User: The target is the stress-response A/B barrel domain-containing protein from Rhodotorula, and the binder is a nanobody. Which surface does the binder cover? Here are the starting sequences, each numbered straight along its chain rather than by an antibody scheme.
Target: MPPVYRVILVQYKADLDSEAKERIARGYLALAEQCKRDGQSYFTVGGGANISQEGLSGTTEQAFVVTFPSREDLDYFIRHDPVRAKYKEQIMPSFEELRVADFEENVFG
Starting nanobody: QVQLQESGGGLVQPGGSLRLSCAASGTDLLLSAMGWYRQAPGKERELVASILFPDVIKYAESVEGRFTISRDNVKNTLYLQMNSLKPEDTAMYYCRDYYYKSWGQGTQVTVSS

Modelled complex:
């Protein structure tokens, strides 16, 4: 089965300082260790500050890529993971805009 | 890089209390996700409690209601308040930072029966 990716493009609310933005980002990375499915870690995540230089990024400040072994693991992350759910609830007020794409590796149609 | 230093362990009677501290130091230090673990002799290191910024907290079932994790972001210090201690809580207690992937040296907690 192909891996599944979630790409997240983040714009924070204007009133967040840089420390808060970084703490949120680092907490998101920590979910890879803290979130379990049947007692095991089931995804990896990386991310960073937007360093694009071609004027094609809009208002994106940070990006993340989450990698799941399967669609079922992505669905569990979205719908059932209690640690992720609590984290999302606490950080959602900090965002001005999120853009998300979920896709299977190399599948375009 | 971060250095973690635990303190506050010791010998206590059953039903007693201890407060563990974990002081973090380093350059460009920004704490966001931390936890307490423990390891009894001959056993695996196990999660006791974790806290993710801003306040996502998780406890092991065996300590829920008795232990409280907290942190002071100004002092870069993580705490574990341990109440109603039992002999089963006897272990070396370790602090972990999930972003820096760092462990402290540990502090021994011994609950004498």
């Amino acid at each position: 089965m192909p891996p599944v990716y979630r790409v997240i493009l983040v714009q924070y609310k204007a009133d967040l300082d840089s420390e808060a933005k970084e703490r949120i980002a680092r907490g998101y990375l920590a979910l890879a260790e803290q979130c379990k499915r049947d007692g095991q870690s089931y995804f990896t995540v990386g991310g960073g500050a937007n360093i694009s230089q071609e004027g094609l990024s809009g208002t994106t400040e940070q990006a993340f890529v989450v990698t799941f072994p399967s669609r079922e693991d992505l669905d569990y992350f979205i719908r059932h993971d209690p640690v992720r759910a609590k984290y999302k609830e606490q950080i959602m007020p900090s965002f001005e805009e999120l853009r998300v794409a979920d896709f299977e590796e190399n599948v375009f149609g | 890089q971060v250095q973690l230093q635990e303190s506050g362990g010791g010998l206590v009677q059953p039903g007693g209390s201890l407060r563990l501290s974990c002081a973090a130091s380093g350059t460009d230090l920004l704490l966001s996700a931390m936890g307490w673990y423990r390891q009894a002799p001959g056993k695996e290191r196990e999660l006791v409690a974790s806290i993710l910024f801003p306040d996502v907290i998780k406890y092991a079932e065996s300590v829920e209601g008795r232990f409280t994790i907290s942190r002071d972001n100004v002092k870069n210090t993580l705490y574990l308040q341990m109440n109603s201690l039992k002999p089963e809580d006897t272990a070396m207690y370790y602090c972990r930072d999930y972003y820096y992937k760092s462990w402290g040296q540990g502090t021994q907690v011994t609950v004498s029966s």

Advisor: It covers helical residues from two stretches of the target, E19 to Q34 and V83 to I91. The surface is mixed. Charged side chains such as E19, E22, R23, R26, E33 and K86 surround less polar ground at I24, L29, A30 and Y87, with Q34 and Q90 offering hydrogen bonds. All three CDR loops of the nanobody take part. The structures and binding effects discussed here are all computed; none has been measured.

User: Step 1 is V56D. In CDR2, the binder's V56 packs against the target's K86, Y87 and Q90. Does an acid work there?

Advisor: The predicted effect is strongly negative, so the starting design remains the running best. The model finds no reliable placement for D56, so no new contacts can be read. A likely reason is that a charged side chain replaces a greasy one that was packing on Y87.

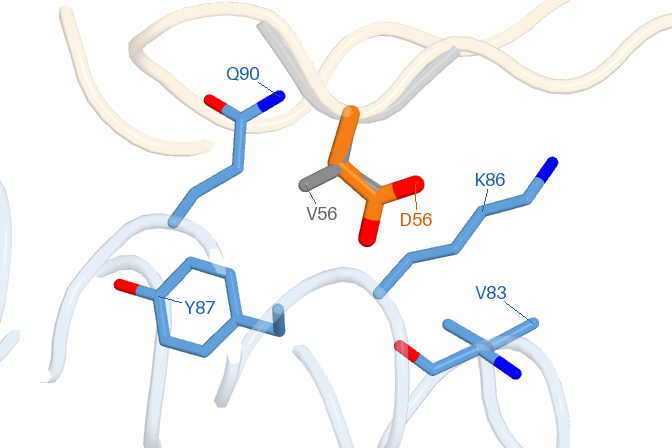
V56D laid onto the earlier design's pose, with the old side chain gray, the new one orange and the target's V83, K86, Y87 and Q90 blue. Each close-up shows one of several predicted models, with close polar atoms joined by dashes; the description keeps to bonds found in a majority of the models.

User: Step 2 stays in CDR2 with L52F. The binder's L52 rests on the target's Q34 and Y87. What does an aromatic ring do?

Advisor: It scores far below the running best, which stands. F52 has no trustworthy modelled position. Phenylalanine is also greasy, so its larger size is the likelier problem.

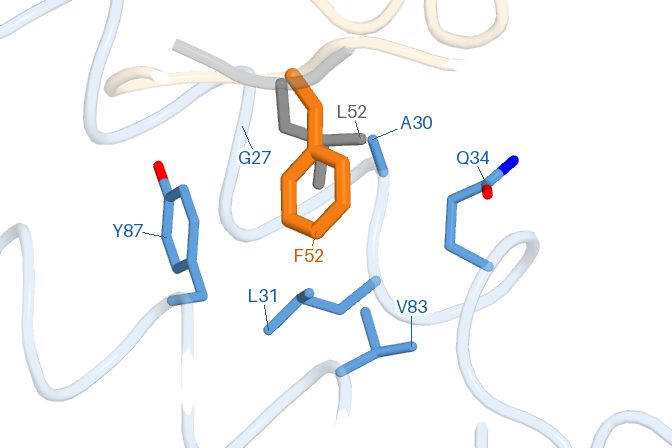
L52F laid onto the earlier design's pose, near the target's G27, A30, L31, Q34, V83 and Y87.

User: Step 3 moves to CDR1: L31E. The binder's L31 makes only slight contact with the target's R23. Could an acid pair with that arginine?

Advisor: The change is predicted to bind far worse and is not kept. No dependable pose shows E31 pairing with R23. The target's E19 and E22 are close by and may repel it, though so slight a starting contact doesn't explain the size of the drop.

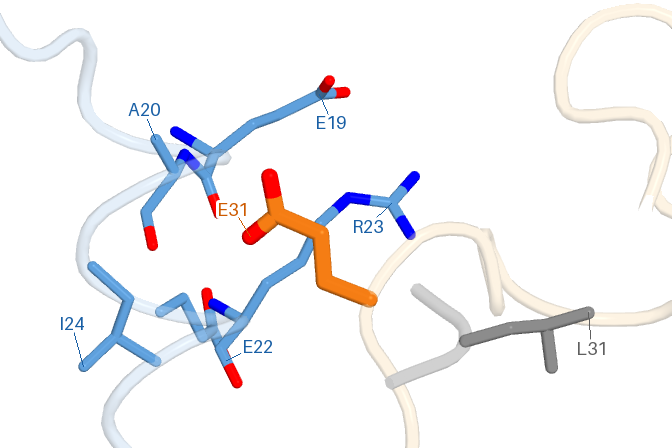
L31E laid onto the earlier design's pose, near the target's E19, A20, E22, R23 and I24.

User: Step 4 is D55L. The binder's D55, in CDR2, hydrogen-bonds to the target's Q90 through its backbone. Does the side chain matter?

Advisor: Apparently so: the predicted effect is strongly negative, and the running best is unchanged. L55 can't be placed with confidence. Leucine has a backbone too, so the listed bond doesn't explain the result. Losing a polar, charged side chain may be part of it.

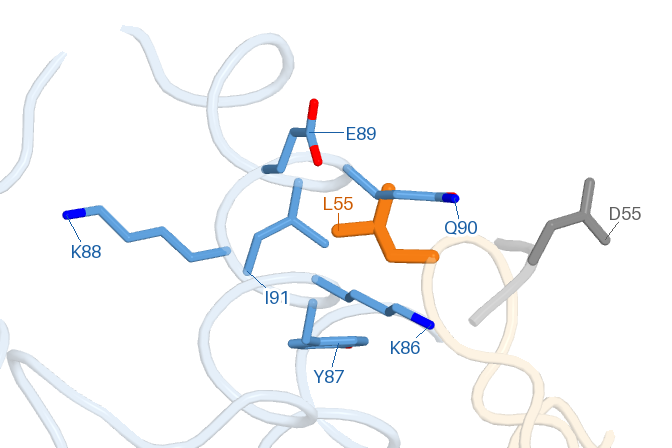
D55L laid onto the earlier design's pose, near the target's K86, Y87, K88, E89, Q90 and I91.

User: Step 5 is Y98P, in CDR3. The binder's Y98 packs on the target's A30, E33 and Q34 and hydrogen-bonds to Q34. How does proline do?

Advisor: It scores far below the running best and is dropped. The model offers no firm placement for P98. Proline lacks both the aromatic ring and the hydroxyl of tyrosine, which probably costs the packing and the hydrogen bond.

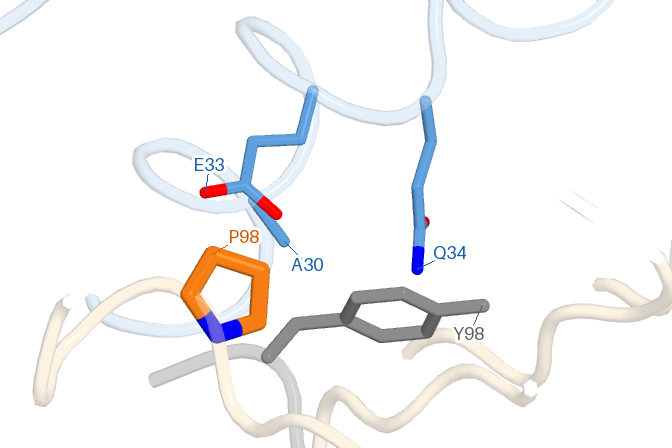
Y98P, shown with the target's A30, E33 and Q34.

User: Step 6 returns to the binder's L52, still against the target's Q34 and Y87, with L52W. Does a still larger aromatic do any better?

Advisor: No, it is predicted to bind far worse, and L52 stays. W52 has no reliable pose either. As with phenylalanine, excess bulk is a reasonable inference.

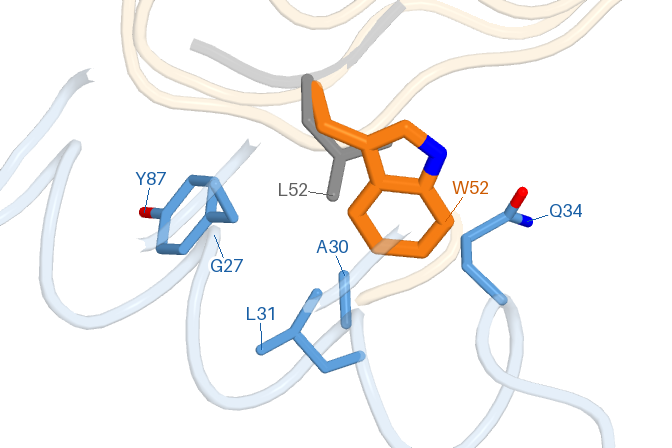
L52W laid onto the earlier design's pose, near the target's G27, A30, L31, Q34 and Y87.

User: Step 7 goes smaller at the same place, with L52P. Would that leave the contacts with the target's Q34 and Y87 intact?

Advisor: The predicted effect is again strongly negative, so the running best keeps L52. Nothing certain can be said about where P52 sits. Proline is smaller than leucine and may fill the spot poorly, so the position seems sensitive to size in both directions.

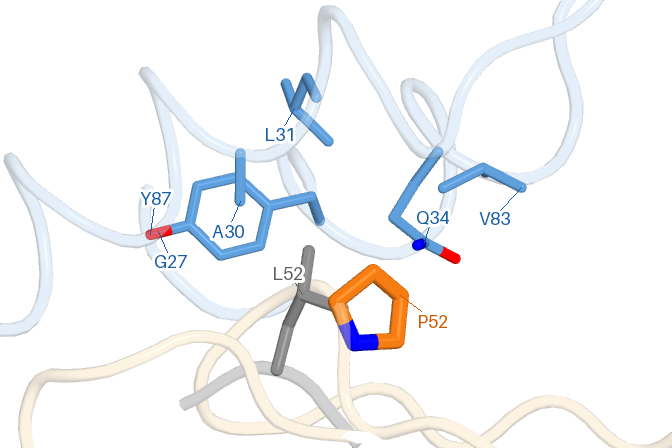
L52P laid onto the earlier design's pose, near the target's G27, A30, L31, Q34, V83 and Y87.

User: Step 8 is L31Y. The binder's L31 still only grazes the target's R23. Could tyrosine reach more?

Advisor: It scores far below the running best, which is retained. Y31 gets no settled position in the model. Tyrosine is bulkier and more polar than leucine, but the contacts don't say which difference matters, or why the loss is so large.

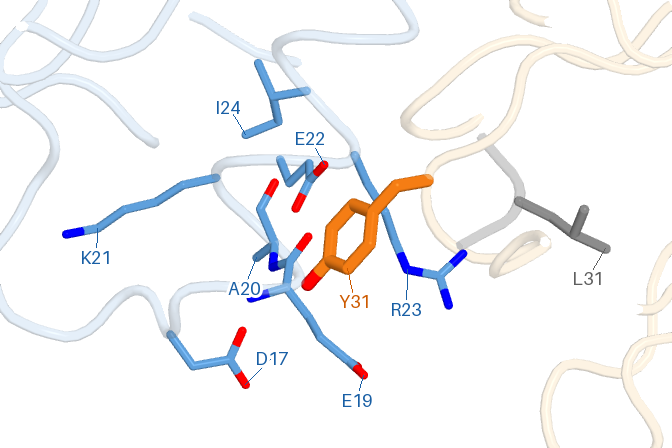
L31Y laid onto the earlier design's pose, near the target's D17, E19, A20, K21, E22, R23 and I24.

User: Step 9 is F53L, in CDR2. The binder's F53 packs on the target's R23 and I24. What happens when the ring goes?

Advisor: This one scores above the running best and replaces it. L53 keeps R23 and I24 and adds Y87. Elsewhere, the binder's L31 now packs on E19 and R26, and its Y37 hydrogen-bonds to Q34, while L30 gives up E19, E22 and R26. The smaller greasy side chain may let the loops settle differently.

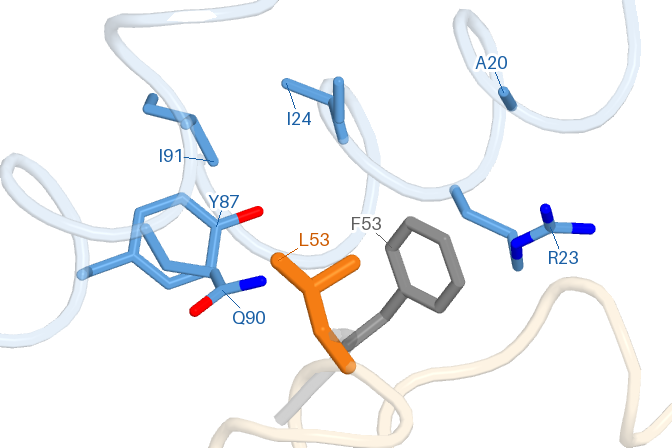
F53L, shown with the target's A20, R23, I24, Y87, Q90 and I91.

User: Step 10 tries V56D again, now alongside L53. In this design the binder's V56 packs on the target's Y87 and Q90. Does the new setting change the answer?

Advisor: It does not; the change is predicted to bind far worse, and V56 stays. D56 is once more without a dependable pose. The same inference holds: an acid is a poor substitute for greasy packing on Y87, even with the positive K86 nearby.

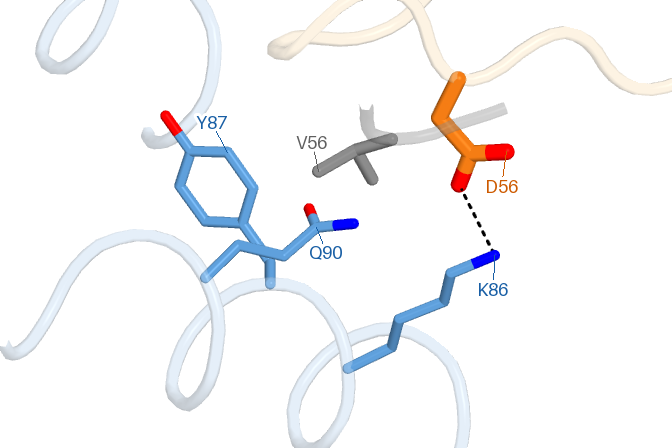
V56D in the newer design, shown with the target's K86, Y87 and Q90.

User: Step 11 is L31K. The binder's L31 now packs on the target's E19 and R26. Might a lysine pair with E19?

Advisor: The predicted effect is strongly negative, and the running best holds. No confident placement shows such a pair. Lysine would also sit near the like-charged R23 and R26. Since glutamate failed here too, either charge seems a poor trade for leucine's greasy surface.

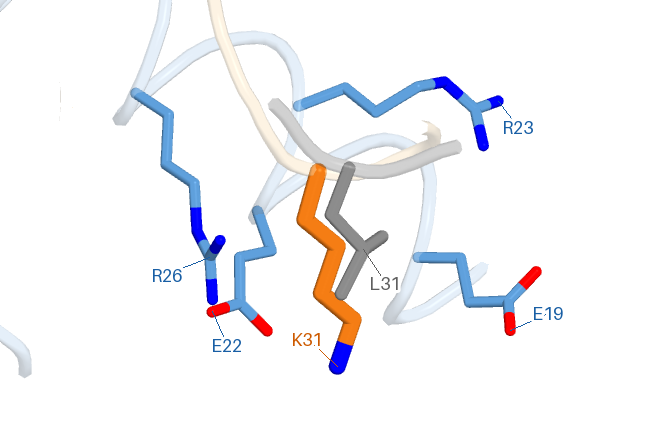
L31K laid onto the earlier design's pose, near the target's E19, E22, R23 and R26.

User: Step 12 is R96D, in CDR3. The binder's R96 forms a salt bridge with the target's E33. What if that charge is reversed?

Advisor: It scores far below the running best and is discarded. D96 has no reliable modelled position. The probable reason is simple: two acids repel where opposite charges had attracted.

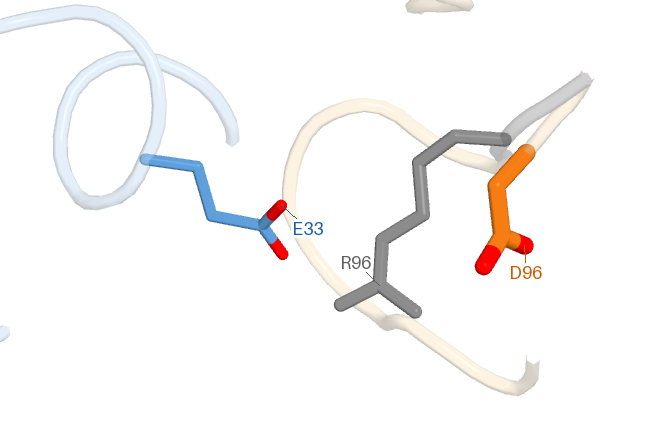
R96D laid onto the earlier design's pose, near the target's E33.

User: Step 13 is K58N, at the end of CDR2. The binder's K58 packs on the target's V83. Does the shorter, neutral side chain lose out?

Advisor: It is predicted to bind better, and N58 joins L53 in the running best. Yet N58 only lightly touches Q34, V83 and K86, so added contact doesn't explain the gain. Removing a positive charge near the target's K86 may.

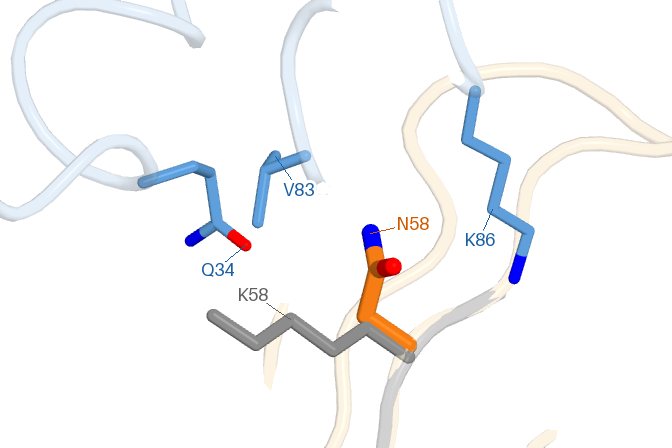
K58N, shown with the target's Q34, V83 and K86.

User: Step 14 is L53I. The binder's L53 packs on the target's R23, I24 and Y87. Is isoleucine, the same size and just as greasy, interchangeable with it?

Advisor: Not quite: it scores below the running best, so L53 stays. I53 packs on Y87 and Q90 but loses R23 and I24, and the binder's L31 loses E22. Isoleucine branches differently, which may be why it reaches different neighbors.

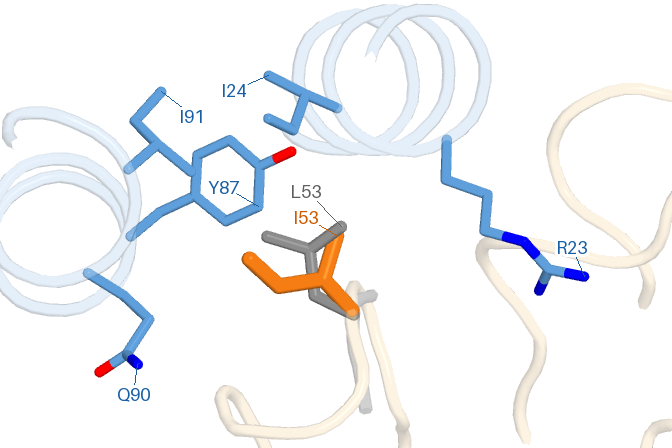
L53I, shown with the target's R23, I24, Y87, Q90 and I91.

User: Step 15 is S32N, in CDR1. The binder's S32 hydrogen-bonds to the target's R26. Does asparagine improve on that?

Advisor: The prediction is about level with the running best, so S32 is kept. N32 makes the same hydrogen bond. The binder's D28 no longer sits close to the like-charged E19, but no clear benefit follows.

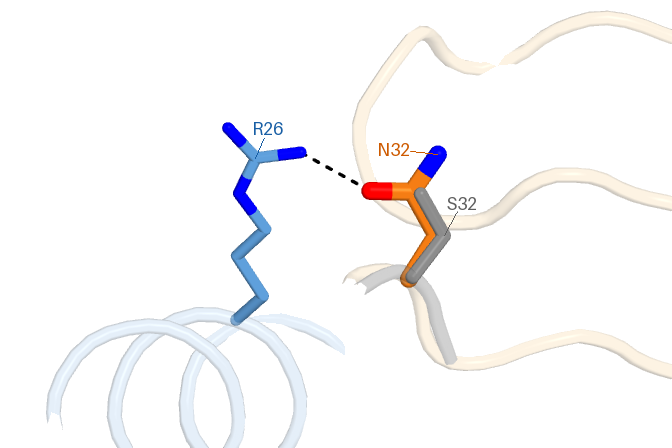
S32N, shown with the target's R26.

User: Step 16 is S32Q, a longer relative at the same spot. Can it hold the bond to the target's R26?

Advisor: It can, but it is predicted to bind worse and isn't adopted. With Q32 in place, the binder's L30 gains packing on R23 while L31 loses R26. The extra length may disturb the neighboring leucines.

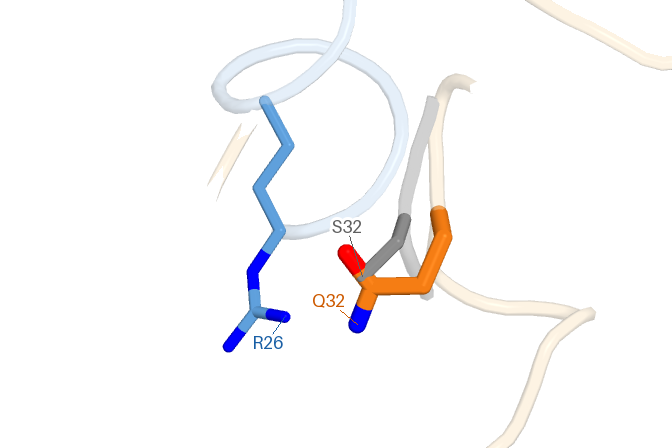
S32Q, shown with the target's R26.

User: Step 17 is A33P, also in CDR1. The binder's A33 has only faint contact with the target's R26, G27 and A30. What does proline do?

Advisor: The predicted effect is positive, and P33 enters the running best with L53 and N58. P33 packs properly on R26, G27 and A30, probably because it offers more nonpolar surface than alanine. D28 also moves out of E19's vicinity, though that shift brought no clear gain in step 15.

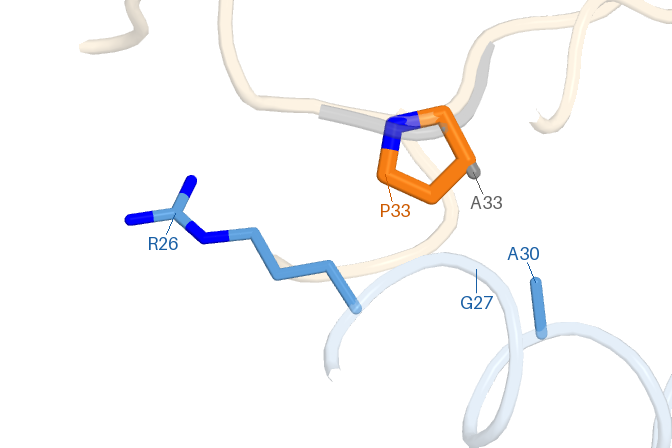
A33P, shown with the target's R26, G27 and A30.

User: Step 18 is L53E. The binder's L53 packs on the target's R23, I24 and Y87. Could an acid gain more from R23?

Advisor: It scores far below the running best, which doesn't change. E53 does form a salt bridge with R23, and its backbone hydrogen-bonds to Y87. But packing on I24 and Y87 is gone, and the binder's D55 no longer packs on Q90. The new charge pair seems not to repay the lost greasy contact.

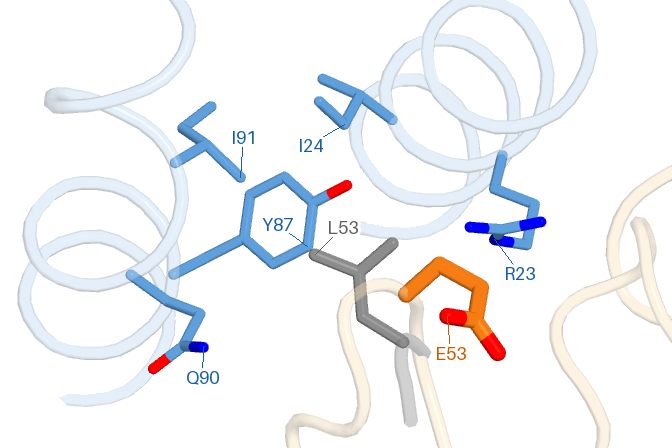
L53E, shown with the target's R23, I24, Y87, Q90 and I91.

User: Step 19 is L31S. The binder's L31 packs on the target's E19, E22 and R26. Is a small polar residue tolerated?

Advisor: It is predicted to bind worse, so L31 remains. S31 has only weak contact with R23 and R26. Serine is smaller and more polar, and likely gives up most of leucine's packing.

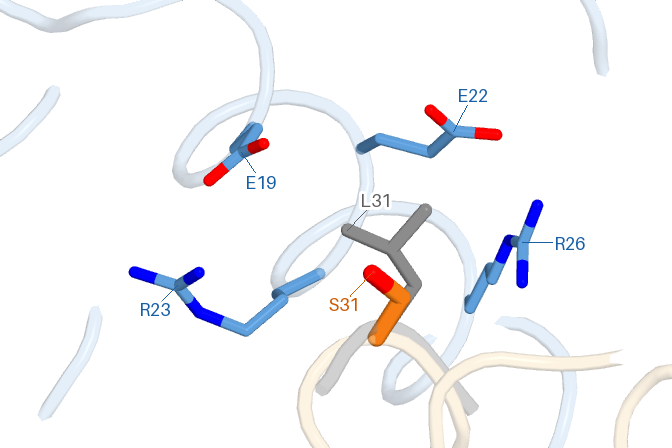
L31S, shown with the target's E19, E22, R23 and R26.

User: Which design is the overall best, then?

Advisor: The one from step 17, carrying F53L, K58N and A33P. It is predicted to bind far better than the starting design, with a confident modelled interface.
Final nanobody: QVQLQESGGGLVQPGGSLRLSCAASGTDLLLSPMGWYRQAPGKERELVASILLPDVINYAESVEGRFTISRDNVKNTLYLQMNSLKPEDTAMYYCRDYYYKSWGQGTQVTVSS

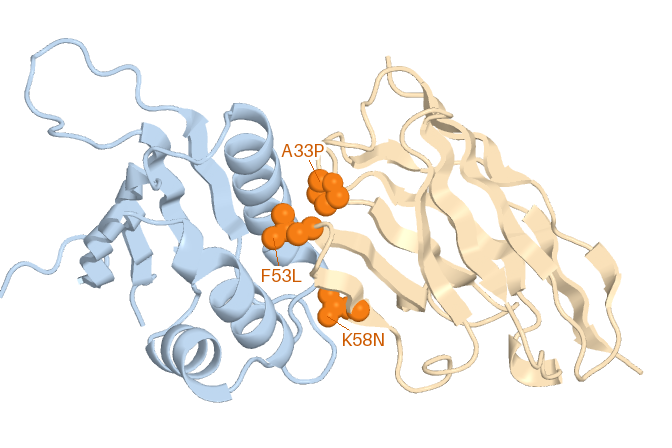
The whole final complex, with the target pale blue, the binder pale orange and the side chains that differ from the start as orange spheres.

User: What does this target want from a binder?

Advisor: The predictions favor greasy side chains of the right size in CDR1 and CDR2. Leucine does best of everything tried at 31, 52 and 53, and valine at 56 beats aspartate in both settings. At 53, leucine reaches the target's R23, I24 and Y87 together. Proline at 33 adds packing on R26, G27 and A30.

Polar groups matter at particular points. R96 answers the target's E33 with opposite charge, and Y98 combines packing with a hydrogen bond to Q34. A short side chain at 32 is enough to bond R26. D55 is favored over leucine, for reasons the contacts leave open, and neutral asparagine is favored over lysine at 58, near K86. S50, which bonds Q34, was never varied, so its importance is untested.

The predictions advise against charge at 31, acids at 53 and 56, a reversed charge at 96, and aromatics or proline at 52. A new salt bridge, as E53 shows, may not make up for lost packing.